# Recognition of a redoxin surface by a helical minibinder

A tryptophan stands out on this face of the target, a redoxin domain-containing protein from Halobacteria. It shares the site with serines, phenylalanines and arginines, many of them in loops, and a 65-residue minibinder lays two helices across them.

Target sequence: MLEIGDDAPDVTAPMATPEAARETDRGSYTGDDVREFSLSDPLEDGPVVLAFYPGVFSRTCTRELCELRDWKADLADLDAPLYGVSVDSPWSLLAFIDEYDLQYPLVSGFNNDVIDDFGVRREDSIMRGIANRAVFVVAPDGTVTYTWKATEPLTFPDTDEVEAAVAEAAGTK

Starting binder sequence: SPAEDALRDFERRLRALMDAMKNDFANFDDMMGGMSEEEYRDYSRNMLRVHIILFIIIYIEYLQQ

Computed backbone of the complex, before any changes:
């Protein structure tokens, strides 16, 4: 797992956005609905928050992603975009965003290195290959300034710590 | 009842997972344009594996209710 002070690699991956998920009222999506995530793009505008999780549609992950949605909506302005990351395909992520009315994008780690690049891929058990639950804050210079990893389901990082890390990272150059 | 609610929740999540899998494979040619036969097989296997892992998670969560 990446540590505070490490350089976050410049990752690119397919992305499901709230805008794209809601453009059509259909039960299926196509490649035209998929966007591209590049970590360097939002970093031009400030710090970025990345939240890794095992996968959509599980009861536990559904609650966690909805609590992140509510956390971002209800907190004093977290001046950083939030991106969720899992092994799901981009079309599964689009369907999930629409079903649960998420207001932040989800990045697909399916068949790419994004999850490995942050060192959060589960390596053992029957669940080998999914992401562990983890949160990172990345400063505009590409440096990791905050890390958190879940040891129990339905737990979250201290929001004051994340807000403080975002504020500190926004001051870096 | 709690048991009926748990079963309805499981059925809903399973249906969502199955619909997502159908959508993923329906988009396969659009995503996979220019792939070799080996790349196509590897992608298909990985996609199926992800759906199986998610099913196992959903089923375990149901059993724990």
């Amino acid at each position: 797992m990446l540590e505070i002070g490490d350089d976050a690699p410049d990752v690119t991956a397919p992305m499901a956005t709230p805008e794209a998920a809601r453009e059509t009222d259909r039960g299926s999506y196509t490649g035209d609905d998929v966007r591209e995530f590049s970590l360097s793009d939002p970093l031009e505008d400030g710090p970025v928050v990345l939240a890794f999780y095992p996968g959509v549609f599980s009861r536990t992950c559904t609650r966690e992603l909805c609590e992140l949605r509510d956390w971002k909506a209800d907190l004093a302005d977290l001046d950083a975009p939030l991106y969720g990351v899992s092994v799901d395909s981009p079309w599964s992520l689009l369907a999930f965003i629409d079903e649960y009315d998420l207001q932040y994008p989800l990045v697909s780690g399916f068949n790419n290195d994004v999850i490995d690049d942050f060192g959060v891929r589960r390596e053992d058990s029957i669940m080998r290959g999914i992401a562990n639950r983890a949160v990172f804050v990345v400063a505009p210079d590409g440096t990791v300034t905050y890390t958190w990893k879940a040891t129990e389901p339905l737990t979250f990082p201290d929001t004051d710590e994340v807000e403080a890390a975002v504020a500190e990272a926004a001051g870096t150059k | 009842s709690p048991a009926e609610d748990a079963l309805r929740d499981f059925e809903r999540r399973l249906r969502a997972l199955m619909d997502a899998m159908k959508n993923d494979f329906a988009n396969f040619d659009d995503m996979m344009g220019g792939m070799s036969e080996e790349e196509y097989r590897d992608y298909s296997r990985n996609m199926l594996r992800v759906h199986i892992i998610l099913f196992i998670i959903i089923y375990i969560e149901y059993l724990q209710q």

All structures and binding changes here are computed predictions, with no measurement behind them. Each mutant is made from and compared with the working design, the best sequence up to that point.

## Helix 2 and the approach to target Phe57 and Arg59

His51Phe replaces a histidine in binder helix 2 that has no lasting contact with the target. Predicted affinity falls, and His51 stays. The model cannot place this mutant on the target with confidence, so contacts offer no explanation.

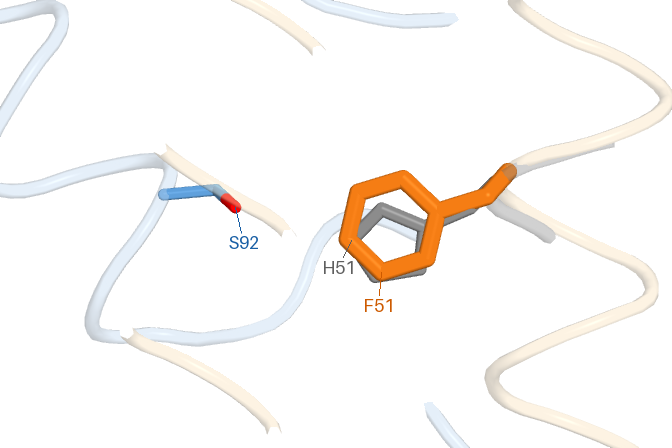
His51Phe near target Ser92, with the old side chain in gray, the new one in orange and the target in blue. Throughout, dashed lines are the polar contacts of just the one model drawn; a bond that most other predictions lack is treated as absent in the text.

Asp9Phe puts an aromatic ring in binder helix 1, where the aspartate only grazes target Arg59. The mutant is far less likely to bind, by the model, and is set aside. Again no reliable complex emerges. A carboxylate can attract an arginine without close contact, so the lost negative charge may matter.

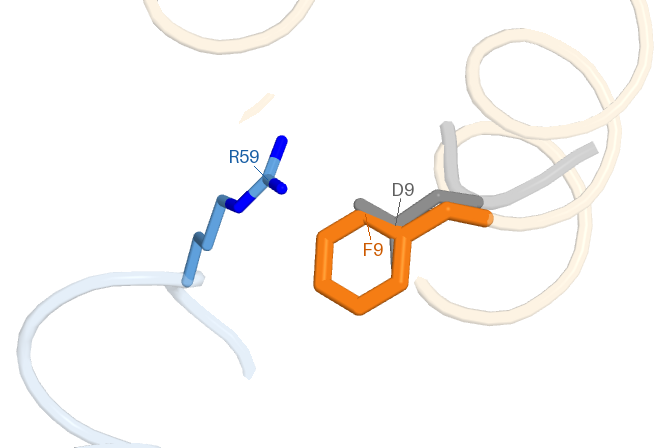
Asp9Phe beside target Arg59.

Ala16Leu enlarges a helix 1 side chain that rests against target Phe57. It is predicted to boost binding greatly and enters the working design. Leucine keeps the Phe57 contact and reaches target Glu99, while binder Ile58 gains a contact with target Ser58. The larger nonpolar group probably fills space beside the ring that a methyl leaves empty.

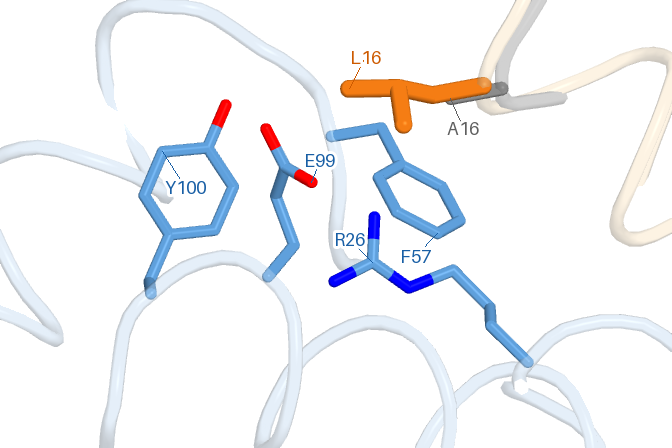
Ala16Leu among target Arg26, Phe57, Glu99 and Tyr100.

## Around target Trp91 and along helix 1

Asp24Ala removes a helix 1 carboxylate that hydrogen-bonds to target Ser89 and Ser92. Predicted affinity falls steeply, so Asp24 is retained. Alanine merely brushes target Ser89 and Trp91, although binder Met47 now meets Ser89. The likely cost is that the serine hydroxyls lose their hydrogen-bond acceptor.

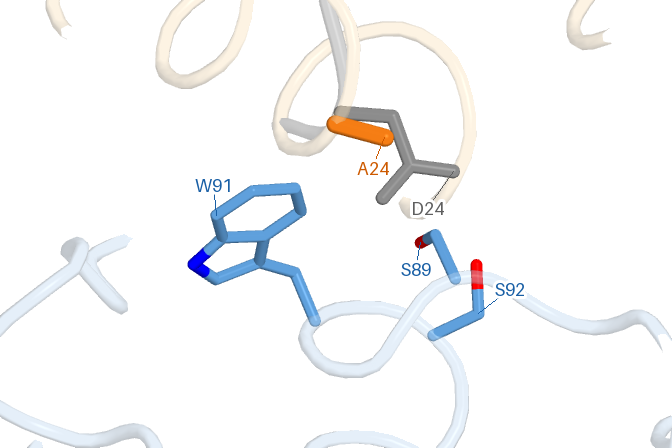
Asp24Ala with target Ser89, Trp91 and Ser92.

In helix 2, Met47Leu exchanges a flexible side chain lying against target Phe110 for a branched one. Predicted affinity holds about level, and methionine remains. Leucine also touches Phe110, suggesting that either nonpolar shape can serve this ring.

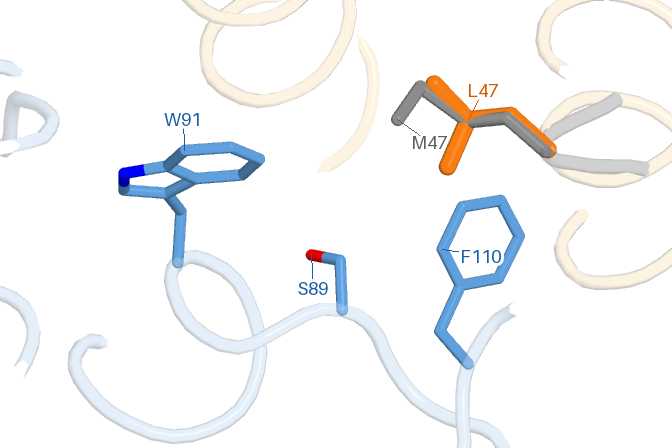
Met47Leu with target Ser89, Trp91 and Phe110.

Asp19Asn neutralizes a helix 1 residue with no regular partner on the target. By the model, the mutant is about as likely to bind, and it is not carried forward. Asparagine finds no partner either, so this charge appears to matter little.

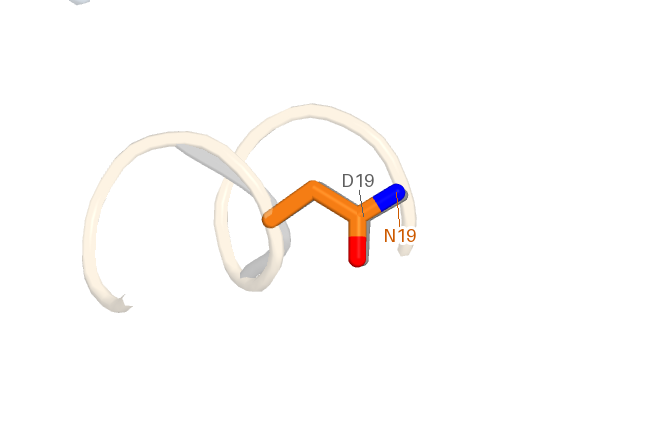
Asp19Asn, with no target residue near enough to draw.

Met32Arg introduces a positive charge at another helix 1 position lacking a persistent target contact. Predicted affinity rises, and Arg32 joins Leu16 in the working design. The arginine also stays clear of the target, so direct contacts do not explain the gain. A charged side chain may simply suit a solvent-facing position better.

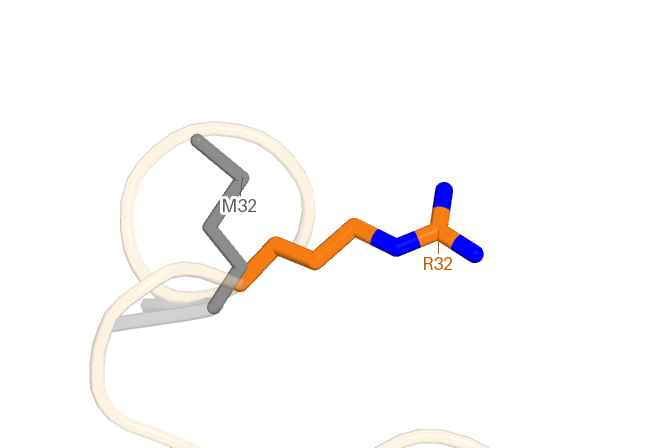
Met32Arg, with no target residue within drawing range.

## The nonpolar faces at target Ile130 and Phe110

Ile53Val shortens a helix 2 side chain that leans on target Ile130. Predicted binding is essentially unchanged, and isoleucine is kept. Valine touches both Met127 and Ile130 of the target, so it seems to cover this nonpolar patch adequately despite its smaller size.

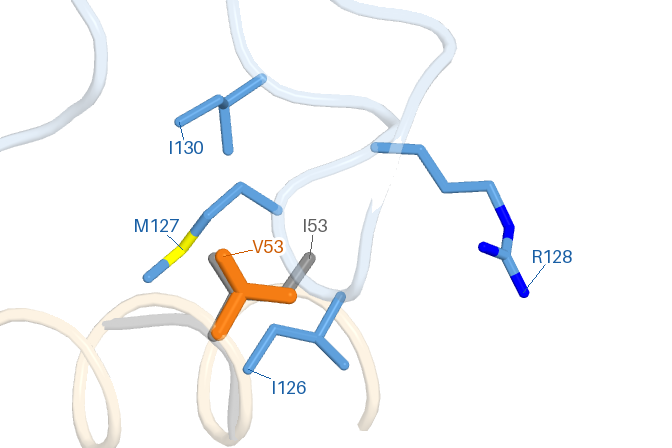
Ile53Val facing target Ile126, Met127, Arg128 and Ile130.

Phe28Val takes away a helix 1 ring that sits against target Trp91 and Phe110. This mutant is more likely to bind, by the model, and becomes the working design. Valine makes no sustained target contact, but binder Met47 now reaches Trp91. One reading is that the bulky ring crowds its neighbors, and that removing it lets them settle against the target.

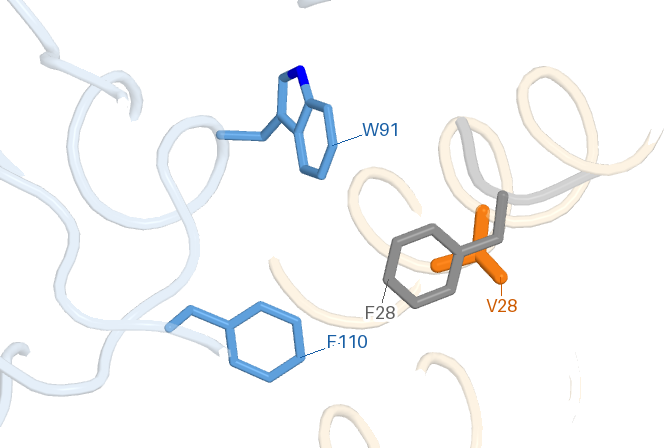
Phe28Val near target Trp91 and Phe110.

Ile53Leu moves the branch point of the binder side chain next to target Ile130. Predicted affinity scarcely shifts, leaving Ile53 in place. Like valine, leucine contacts target Met127 and Ile130. The position appears to accept several aliphatic shapes, and an added contact need not bring a benefit.

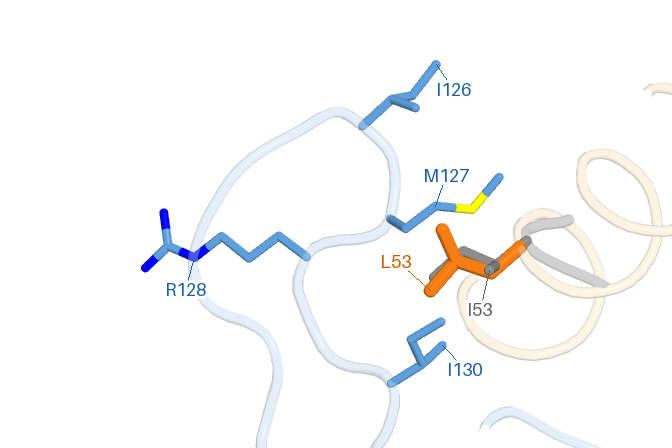
Ile53Leu facing target Ile126, Met127, Arg128 and Ile130.

## The serines flanking target Trp91

Asp24Glu adds a methylene to the binder acid that bonds with target Ser89 and Ser92. The mutation is predicted to diminish binding severely and is dropped. Yet glutamate keeps those hydrogen bonds, bonds to the Ser92 backbone and presses against Ser89 and Trp91. Nearby, binder Asn27 gains contact with target Thr30 and a hydrogen bond to the Gly31 backbone, while binder Met47 loses Ser89 and Trp91.

The contacts alone do not account for so large a loss. Together with Asp24Ala, the result suggests that both chemistry and reach matter: alanine cannot make the bonds, and glutamate may make them only under strain.

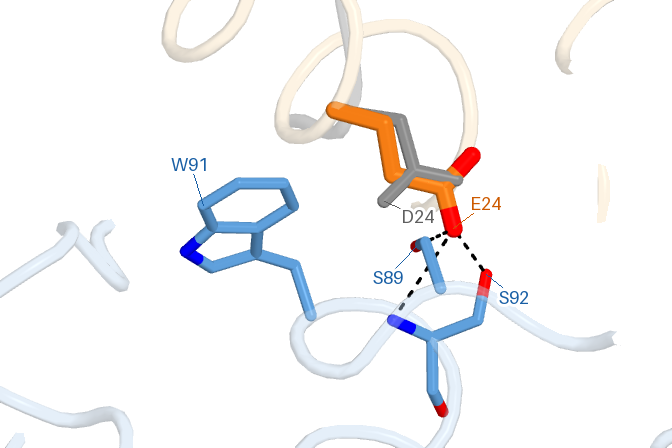
Asp24Glu with target Ser89, Trp91 and Ser92.

Met47Leu returns in a working design that now carries Val28 and Arg32, where the methionine touches target Ser89, Trp91 and Phe110. The mutant is about equally likely to bind, by the model, and Met47 stays. Leucine retains only Phe110. That ring is common to both side chains in both backgrounds, which implies that the other contacts are dispensable.

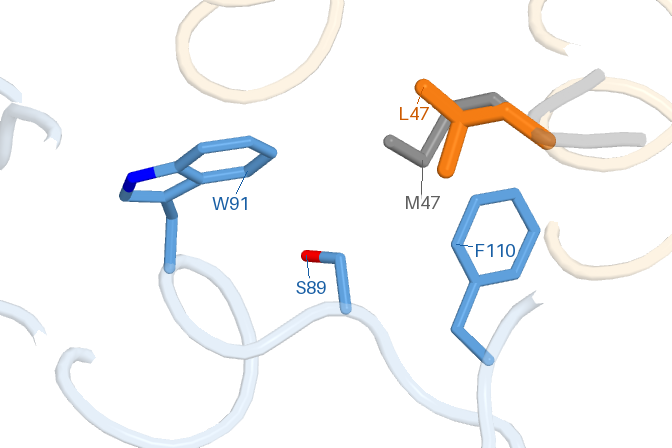
Met47Leu alongside target Ser89, Trp91 and Phe110.

## Target Met127 and the binder's amino terminus

Ile57Met places a longer, unbranched side chain where binder helix 2 meets target Met127. The predicted effect on binding is negligible, and the working design keeps isoleucine. Methionine holds on to Met127 and extends to target Pro54 and Ser58. The cost of ordering a flexible chain may offset the wider contact.

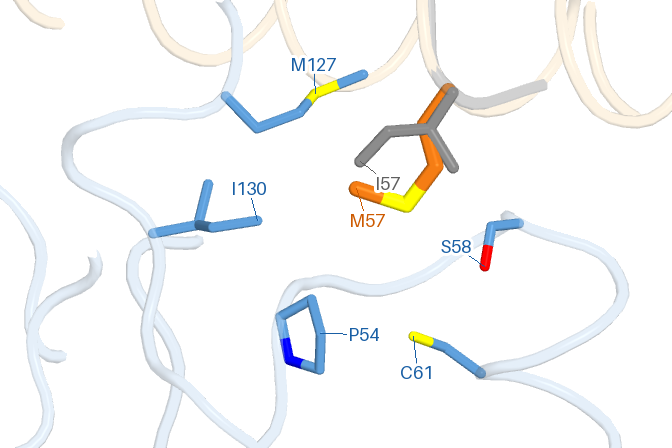
Ile57Met among target Pro54, Ser58, Cys61, Met127 and Ile130.

Glu4Asp shortens an acid near the start of helix 1 that makes no consistent contact with the target. Predicted affinity stays much the same, and the mutation is not adopted. Aspartate is equally unengaged and carries the same charge, so the target presumably encounters little difference.

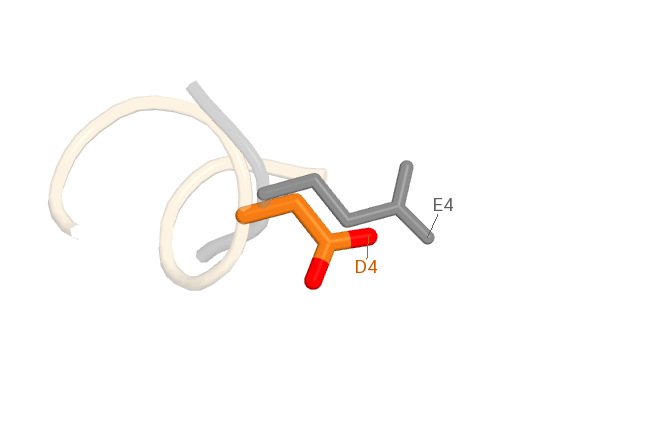
Glu4Asp, with no target residue close enough to show.

## The backbone around target Tyr29

Asn27Thr alters a helix 1 residue that hydrogen-bonds to the backbone of target Tyr29 and lies against Trp91. By the model, the mutant is much less likely to bind, so Asn27 remains. Threonine preserves both interactions, leaving the cause unclear. Elsewhere, binder Asn23 gains a hydrogen bond to the target Ser28 backbone, binder Tyr43 parts from target Asn111, and binder Met47 from target Ser89. Threonine branches close to the backbone and may disturb how the helix sits.

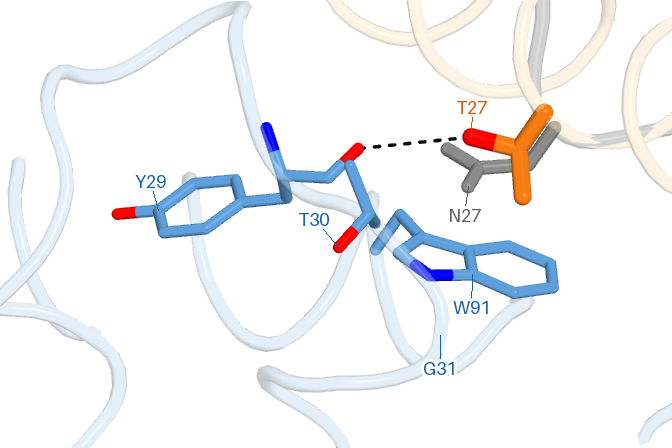
Asn27Thr with target Tyr29, Thr30, Gly31 and Trp91.

One helical turn away, Asn23Tyr replaces a binder amide that touches target Gly27 and Tyr29 and hydrogen-bonds to the Tyr29 backbone. Predicted affinity falls sharply, and the asparagine is kept. Tyrosine lies against target Arg26 and Gly27 without that bond, and binder Met47 loses target Trp91. The ring is probably too large to fit where the compact amide reaches the backbone.

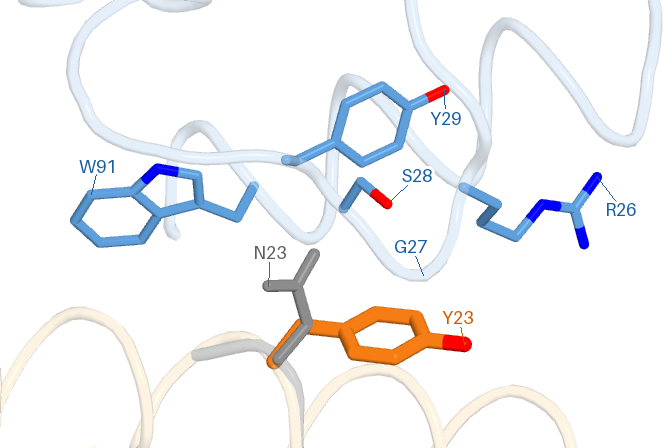
Asn23Tyr with target Arg26, Gly27, Ser28, Tyr29 and Trp91.

## The interface as a whole

The best design carries Ala16Leu, Phe28Val and Met32Arg. Its complex is modelled with confidence, and its predicted affinity is far above that of the starting binder.

Final binder sequence: SPAEDALRDFERRLRLLMDAMKNDFANVDDMRGGMSEEEYRDYSRNMLRVHIILFIIIYIEYLQQ

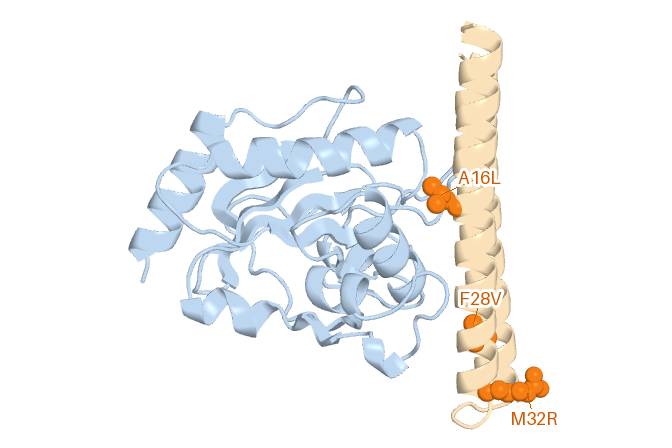
The final complex, with the target in pale blue, the binder in pale orange and the side chains that differ from the start as orange spheres.

On binder helix 1, the predictions favor leucine over alanine at position 16, against target Phe57. They also favor short polar side chains of exact shape: Asp24 for target Ser89 and Ser92, and Asn23 and Asn27 for the target Tyr29 backbone. Valine is preferred to phenylalanine at position 28, and arginine to methionine at 32.

On helix 2, the model accepts alternative nonpolar side chains at position 47, against target Phe110, and at 53 and 57, against target Ile130 and Met127. Binder Arg13, Asn46, Arg49 and Glu61 supply further hydrogen bonds, though no mutant tests their worth.

The predictions argue against aromatic replacements at binder positions 9 and 23, phenylalanine at 51, threonine at 27, and either removing or lengthening the acid at 24. By the model, this target allows some freedom on its nonpolar patches but very little at the hydrogen-bonding groups around Trp91.